# Antibody substitutions against a cold shock protein

The target is a cold shock protein from Acholeplasmataceae, possibly one domain of it. The site is a face of strands and loops, with exposed aromatic side chains bordered by charged ones.

Target sequence: MQDKKEQGTCRWFSKDKGYGFIISADGKDIFVHYSSIQTEVFGRKTLNENDKVEFTVKEGDRGAQAVDVVVVNE

Starting antibody Fv: VH: QITLKESGPTLVKPTQTLTLTCTFSGFSLDNDLVLLSWIRQPPGKALEWLASIDYADYKLNNPSLKSRLTVTKDTSKNQVVLTMTNMDPVDTATYYCARKDFGVGDDDAFDIWGQGTLVTVSS VL: DIQMTQSPSSLSTSVGDRVTITCRASQDIRYDLAWYQQKPGKAPKLLIYAADKLESGVASRFSGSGSGTDFTFTISSLQPEDVATYFCQQSWETPLTFGQGTKLEIK

This is the structural model for those sequences.
């Protein structure tokens, strides 16, 4: 059960607050912190609304988060 | 059972540096998706957000106070510390520690607050 | 900075009455608004988050609505224990900002 890569779309991300949410392919909202984003936009780890992303879900006691988040160019 | 408690001096003189400690229990600021904030309320006035620190050590400061504020965490002691320099009588307020839990979904508000500590700045 | 303006600043009404308080943001904050109750000498208590979601353990007579810039907080039937100051807070951008509050009293 090693980390499963998932795909989704950035619902919103705040550069100011440093976090946002991804909608997974299953329709679930998944928390994303800026420190878990691999892709840089103008030198910042960030996402834009509606970016298509690939990520791994890290399960925790208090909920799930997206890690190793990369914007996918198509 | 989640608790937050503010501690520190209740009386400081103008120009002194204030150091406040928020001691928490019932969650982990390293392993849980949470953020702790310092928020103050002058007597009879609106609440003012000061600074925040989250589980990944990301820090936010109110821009109007940024040069005066330092927030740090010591997760081995379950503590967050606020340092505020150059105190002035206008800084007299009740100082609160409050928690935001990212794991409950949607961008939400501060669900747990400490009781607050009144800090008076006076000669 | 996003300014939060509440109306009215104070309100005096009777037990059982419907109470309505409004909050206006100086710019679009979507639904990133919370409502708190604060009794004298006590810390704020979260009632409503994300504009219209009831916090766990909060009585169902409290509700919120709105999006964008105009938000409403409602107590469907005022109870004696609801005497407090109520205020809104936006979390769309920093600095996080609070309304000045609405003081609610019983006639």
């Amino acid at each position: 059960m090693q980390d499963k890569k998932e795909q989704g779309t950035c619902r919103w991300f705040s550069k100011d607050k440093g976090y946002g949410f991804i909608i997974s392919a299953d329709g679930k909202d998944i928390f994303v912190h800026y420190s878990s984003i691999q892709t840089e936009v103008f030198g910042r780890k960030t996402l834009n609304e509606n970016d298509k992303v690939e990520f791994t879900v890290k399960e925790g006691d208090r909920g799930a988060q997206a890690v190793d988040v990369v914007v996918v160019n198509e | 059972q989640i608790t937050l408690k503010e501690s520190g001096p209740t009386l400081v003189k103008p120009t002194q540096t204030l150091t406040l400690t928020c001691t928490f229990s019932g969650f982990s600021l390293d392993n849980d998706l949470v953020l702790l904030s310092w928020i103050r309320q002058p007597p009879g006035k609106a609440l003012e957000w000061l600074a925040s620190i989250d589980y990944a050590d990301y820090k936010l400061n109110n821009p109007s106070l940024k040069s005066r504020l330092t927030v740090t965490k010591d997760t081995s002691k379950n503590q967050v510390v606020l340092t505020m320099t150059n105190m002035d009588p206008v800084d007299t307020a009740t100082y609160y520690c409050a928690r935001k839990d990212f794991g409950v979904g949607d961008d939400d508000a501060f669900d747990i607050w400490g009781q607050g500590t009144l800090v008076t700045v006076s000669s | 900075d996003i300014q939060m303006t509440q109306s009215p600043s104070s309100l005096s009404t009777s037990v059982g009455d419907r109470v309505t308080i409004t909050c206006r943001a100086s710019q679009d904050i979507r639904y990133d608004l919370a409502w708190y109750q604060q009794k004298p000498g006590k810390a704020p208590k979260l009632l409503i988050y994300a504009a219209d979601k009831l916090e766990s353990g909060v009585a169902s007579r409290f509700s919120g609505s709105g999006s964008g810039t105009d938000f409403t907080f409602t107590i469907s039937s005022l109870q004696p224990e609801d005497v407090a100051t109520y205020f809104c807070q936006q979390s769309w951008e920093t600095p996080l900002t609070f309304g000045q509050g609405t003081k609610l009293e019983i006639k």

All structures and outcomes here come from computational prediction, not measurement. Numbering is sequential along each chain, with no antibody scheme applied.

## Step 1: heavy-chain Arg99→Gly / light-chain Thr94→Ala

Arg99 sits near the like-charged target Arg62, and Thr94 hydrogen-bonds to target Asp16. With both substitutions in place, the binder is predicted to fall far below the starting design. No reliable pose emerges; losing the threonine hydroxyl or loosening CDR-H3 may outweigh any relief of repulsion.

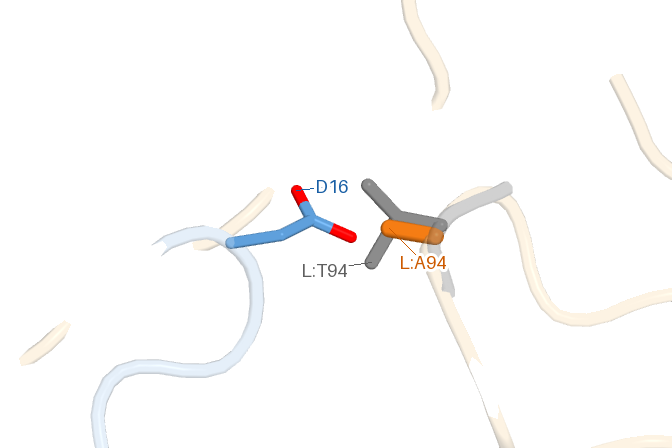
Light-chain Thr94→Ala by target Asp16 on the earlier pose, with the old side chain gray, the new orange and the target blue. Throughout, dashed lines are the polar contacts of just the one model drawn; only those that persist from model to model count as bonds in the text.

## Step 2: heavy-chain Asp107→His / light-chain Asp32→Met

Asp107 grazes target Tyr19, while Asp32 has no steady contact. Introducing the pair raises predicted affinity, and both carry forward. His107 only brushes target Phe21, but Met32 and light-chain Tyr31 now engage target Trp12, whose ring probably prefers methionine to a carboxylate. The salt bridge to target Arg62 passes from heavy-chain Asp101 to heavy-chain Asp32.

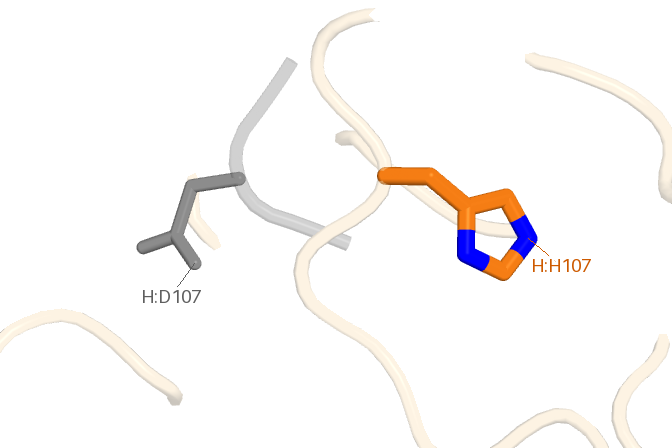
Heavy-chain Asp107→His on the new pose, with no target residue close enough to draw.

## Step 3: heavy-chain Asp106→Gln / Asp108→Ile

These CDR-H3 aspartates form salt bridges with target Arg11 and Lys17 respectively, and Asp108 hydrogen-bonds to target Tyr19. The computed consequence for complex formation is a large loss. Docking becomes uncertain, plausibly because neutral side chains cannot replace those charge pairs.

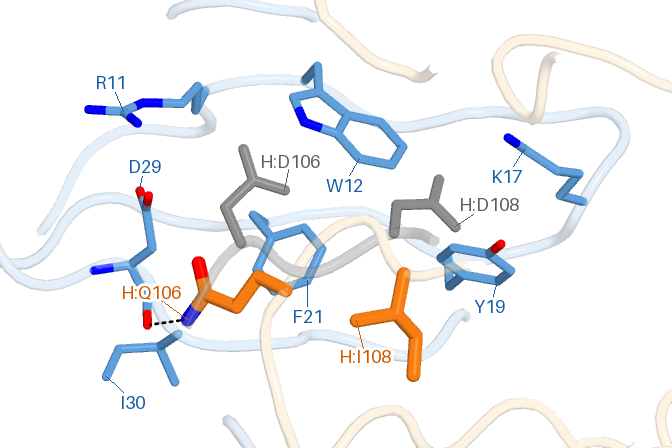
Heavy-chain Asp106→Gln / Asp108→Ile with target Arg11, Lys17, Tyr19 and Asp29.

## Step 4: heavy-chain Asp32→Pro / Leu60→Phe / light-chain Tyr31→His

Asp32 pairs with target Arg62, Leu60 rests against target Lys17, and Tyr31 hydrogen-bonds to target Arg11 and Trp12. This variant is expected to bind far less tightly than the running best. Without a dependable pose, the contacts cannot say which substitution is responsible.

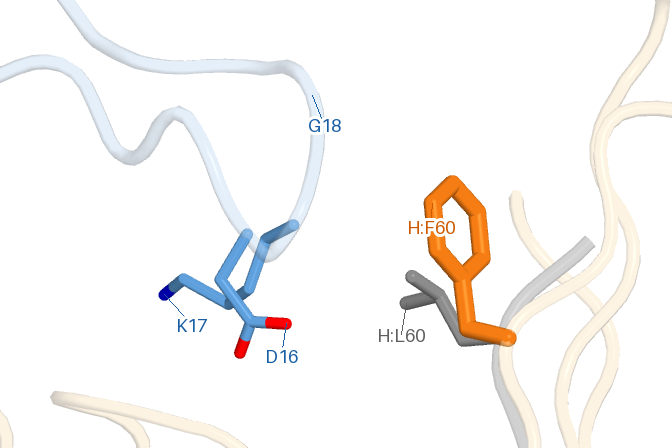
Heavy-chain Leu60→Phe on the earlier pose, with target Asp16, Lys17 and Gly18.

## Step 5: heavy-chain Leu60→Pro / light-chain Tyr31→Ser

Leu60 meets target Lys17, and Tyr31 lies against target Arg11 and Trp12. When both substitutions enter the running best, modelled binding declines sharply. No pose is convincing; proline may distort CDR-H2, and serine offers little packing surface.

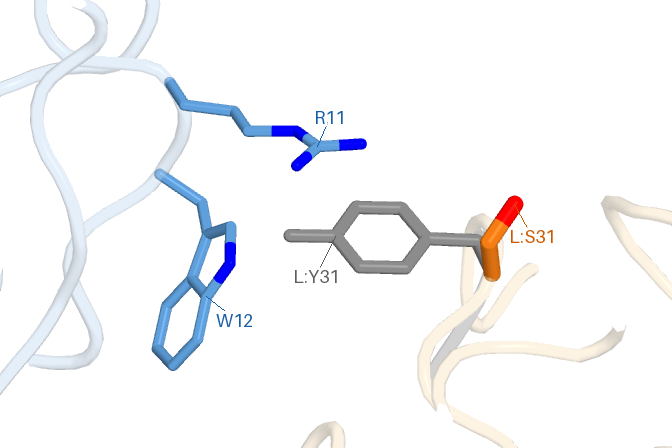
Light-chain Tyr31→Ser on the earlier pose, with target Arg11 and Trp12.

## Step 6: heavy-chain Leu33→Tyr / Leu60→Ser

Leu33 in CDR-H1 touches target Gln65, and Leu60 touches target Lys17. With these substitutions, the binder is predicted to outperform the running best, and both are kept. Tyr33 spreads across target Phe31, Gly63, Ala64 and Gln65, while Ser60 skims target Asp16. Heavy-chain Tyr58 and Lys100 gain hydrogen bonds to the target, though light-chain Thr94 loses one. Broader packing or a roomier CDR-H2 could explain the gain.

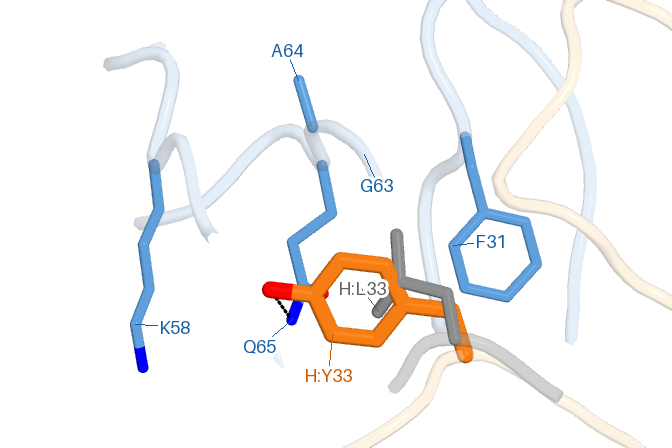
Heavy-chain Leu33→Tyr with target Phe31, Gly63, Ala64 and Gln65.

## Step 7: heavy-chain Tyr33→Asp / Asp54→Tyr

Tyr33 covers target Phe31, and Asp54 hydrogen-bonds to target His33. Introducing the pair greatly lowers predicted affinity. The binder finds no settled placement, perhaps because a charge faces the phenyl ring while a bulky residue replaces the histidine's partner.

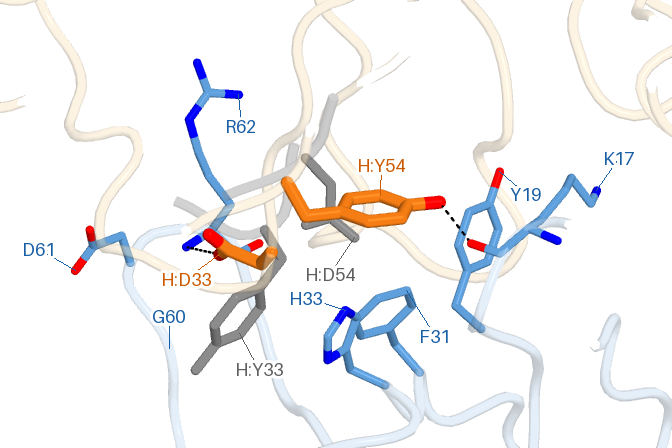
Heavy-chain Tyr33→Asp / Asp54→Tyr with target Tyr19, Phe31, His33 and Arg62.

## Step 8: heavy-chain Tyr55→Thr / light-chain Ser91→Gln

Tyr55 lies against target Phe31 and His33 and hydrogen-bonds to target Gln65; Ser91 makes a backbone hydrogen bond with target Lys17. The predicted effect on complex formation is a large loss. The pose is unresolved, but threonine is probably too short to replace the tyrosine's contacts.

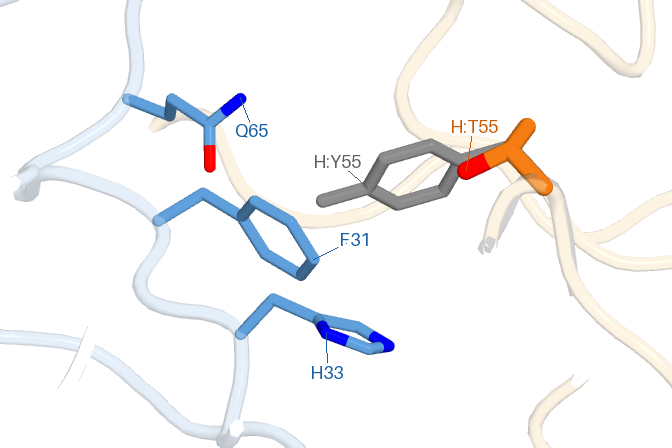
Heavy-chain Tyr55→Thr on the earlier pose, with target Phe31, His33 and Gln65.

## Step 9: heavy-chain Asp108→Phe / light-chain Leu96→Glu

Asp108 engages target Lys17 and Tyr19, while Leu96 just reaches that lysine. This variant is expected to bind much more weakly than the running best. No trustworthy pose results, suggesting that an acid in CDR-L3 does not make up for the one removed.

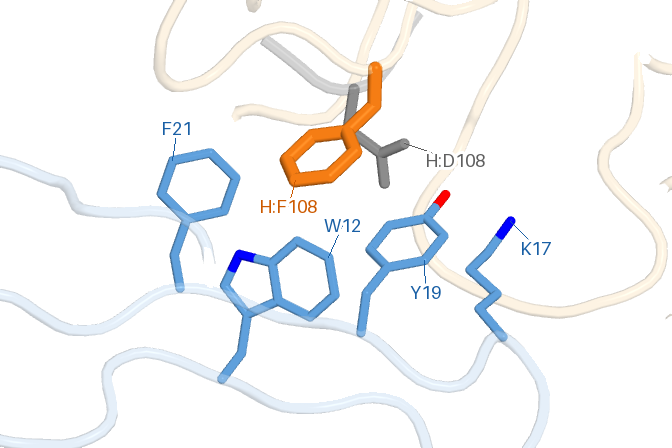
Heavy-chain Asp108→Phe with target Trp12, Lys17, Tyr19 and Phe21.

## Step 10: heavy-chain Phe102→Tyr / light-chain Ser91→Tyr

Phe102 nestles against target Tyr19 and Phe31, and Ser91 has its backbone bond to target Lys17. When both become tyrosine, computed binding declines steeply. Those contacts persist, though light-chain Tyr31 loses its hydrogen bond to target Trp12. This hardly explains so large a drop.

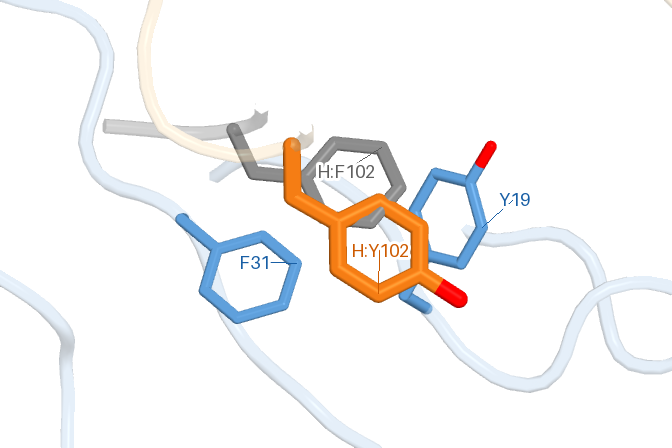
Heavy-chain Phe102→Tyr with target Tyr19 and Phe31.

## Step 11: heavy-chain Asp54→Trp / Gly105→Pro

Asp54 bonds to target His33, and Gly105 lightly contacts target Phe21 and Asp29. With both replaced, the binder is predicted to underperform the running best. It docks differently, with Trp54 against target Phe21, Phe31 and Arg62 and Pro105 near target Tyr34. Added bulk or a stiffer loop may disfavor the earlier pose.

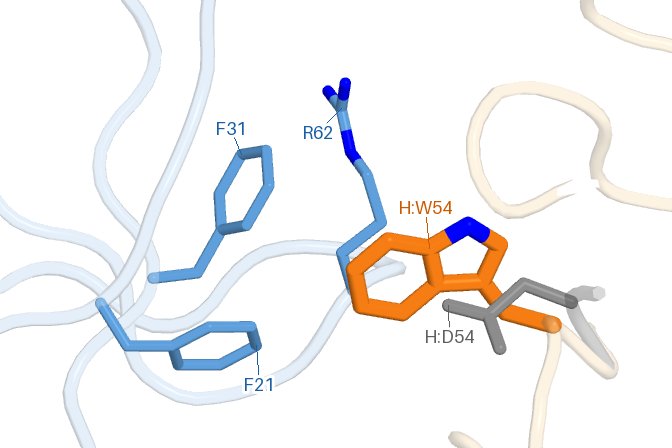
Heavy-chain Asp54→Trp on the new pose, with target Phe21, Phe31 and Arg62.

## Step 12: heavy-chain Asp32→Pro / Tyr33→Leu

Asp32 leans on target Arg62, and Tyr33 spans target Phe31 and Gly63 through Gln65. Introducing the pair lowers predicted affinity. In a different pose, both new residues meet target Tyr19, and Pro32 makes a backbone hydrogen bond with target Arg62. Proline may reshape CDR-H1, though its effect is not isolated.

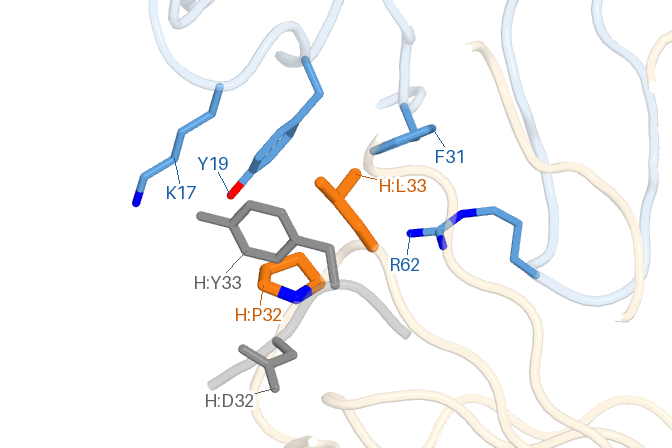
Heavy-chain Asp32→Pro / Tyr33→Leu on the new pose, with target Tyr19, Phe31 and Arg62.

## Step 13: heavy-chain Asp54→Thr / Gly103→Gln

Asp54 partners target His33, while Gly103 grazes target Arg62 and Gly63. The modelled consequence for complex formation is a large loss. No clear pose remains; threonine may suit the histidine poorly, or CDR-H3 may need glycine's flexibility.

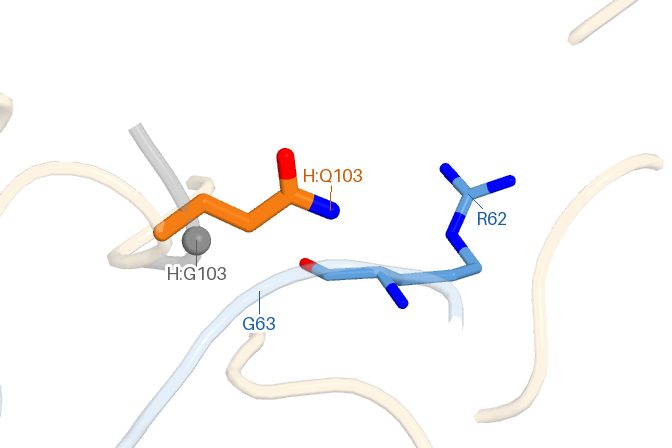
Heavy-chain Gly103→Gln on the earlier pose, with target Arg62 and Gly63.

## Step 14: heavy-chain Asp54→Gln / Gly105→Leu

Asp54 bonds to target His33, and Gly105 borders target Phe21 and Asp29. This variant is expected to bind far less tightly than the running best. Gln54 keeps the histidine bond and adds one to the target Lys17 backbone, while Leu105 presses against target Phe21 and Asp29. However, the pose shifts, and heavy-chain Tyr55 leaves target Phe31. The new contacts seem to displace more useful ones.

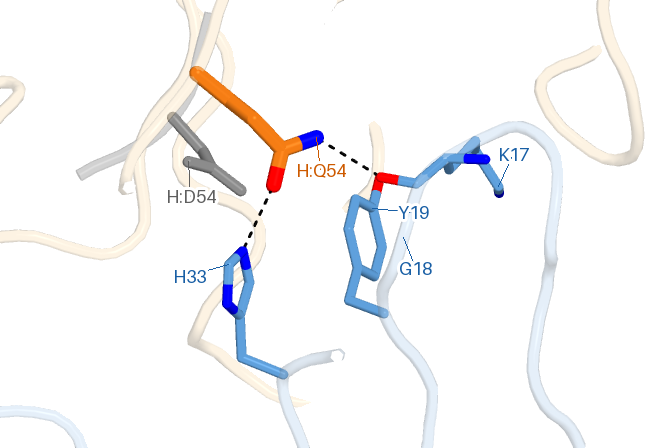
Heavy-chain Asp54→Gln with target Lys17, Gly18, Tyr19 and His33.

## Step 15: heavy-chain Tyr33→Leu / Ala56→Asn / light-chain Tyr31→His

Tyr33 covers the target Phe31 patch, Ala56 touches target His33, and Tyr31 bonds to target Arg11 and Trp12. When all three substitutions enter the running best, predicted binding improves, and they are kept. Leu33 retains target Phe31 and Gln65, while His31 keeps only faint contact. Asn56 adds a hydrogen bond to target Ser35, and heavy-chain Asp106 gains one to target Trp12. These bonds may outweigh the contacts given up.

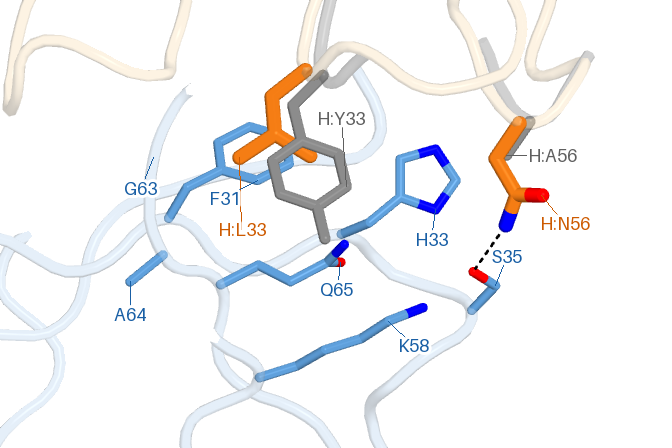
Heavy-chain Tyr33→Leu / Ala56→Asn with target Phe31, His33, Ser35 and Gln65.

## What the target wants from a binder

The step 15 design is the best overall, predicted to bind far better than the start. It carries heavy-chain Ala56→Asn / Leu60→Ser / Asp107→His and light-chain Tyr31→His / Asp32→Met.

Final sequence: VH: QITLKESGPTLVKPTQTLTLTCTFSGFSLDNDLVLLSWIRQPPGKALEWLASIDYNDYKSNNPSLKSRLTVTKDTSKNQVVLTMTNMDPVDTATYYCARKDFGVGDHDAFDIWGQGTLVTVSS VL: DIQMTQSPSSLSTSVGDRVTITCRASQDIRHMLAWYQQKPGKAPKLLIYAADKLESGVASRFSGSGSGTDFTFTISSLQPEDVATYFCQQSWETPLTFGQGTKLEIK

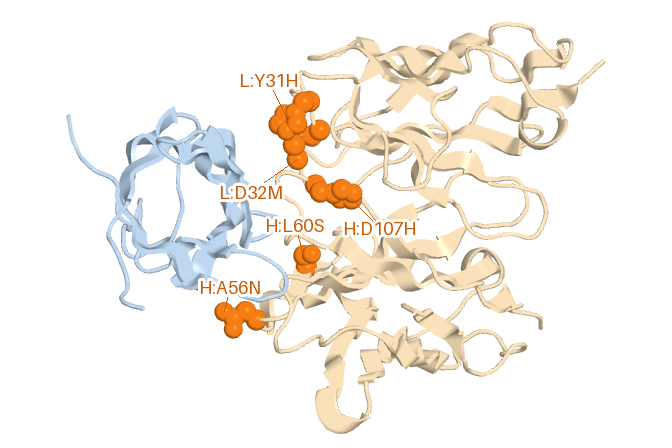
The final complex, with the target pale blue, the binder pale orange and side chains that differ from the start as orange spheres.

The predictions favor nonpolar cover for the target's aromatic face: heavy-chain Tyr55 and Phe102, leucine or tyrosine at heavy-chain 33, and light-chain Met32 against target Trp12. Around it, they favor aspartates at heavy-chain 32, 106 and 108, facing target Arg62, Arg11 and Lys17. Short hydrogen-bonding side chains, heavy-chain Asp54 and Asn56, appear to suit target His33 and Ser35.

They disfavor variants that remove those acids, replace heavy-chain Tyr55 or Phe102, put proline in the contact loops, or enlarge light-chain Ser91 or heavy-chain Gly103 or Gly105. Every step combines substitutions, so each single-position preference remains an inference.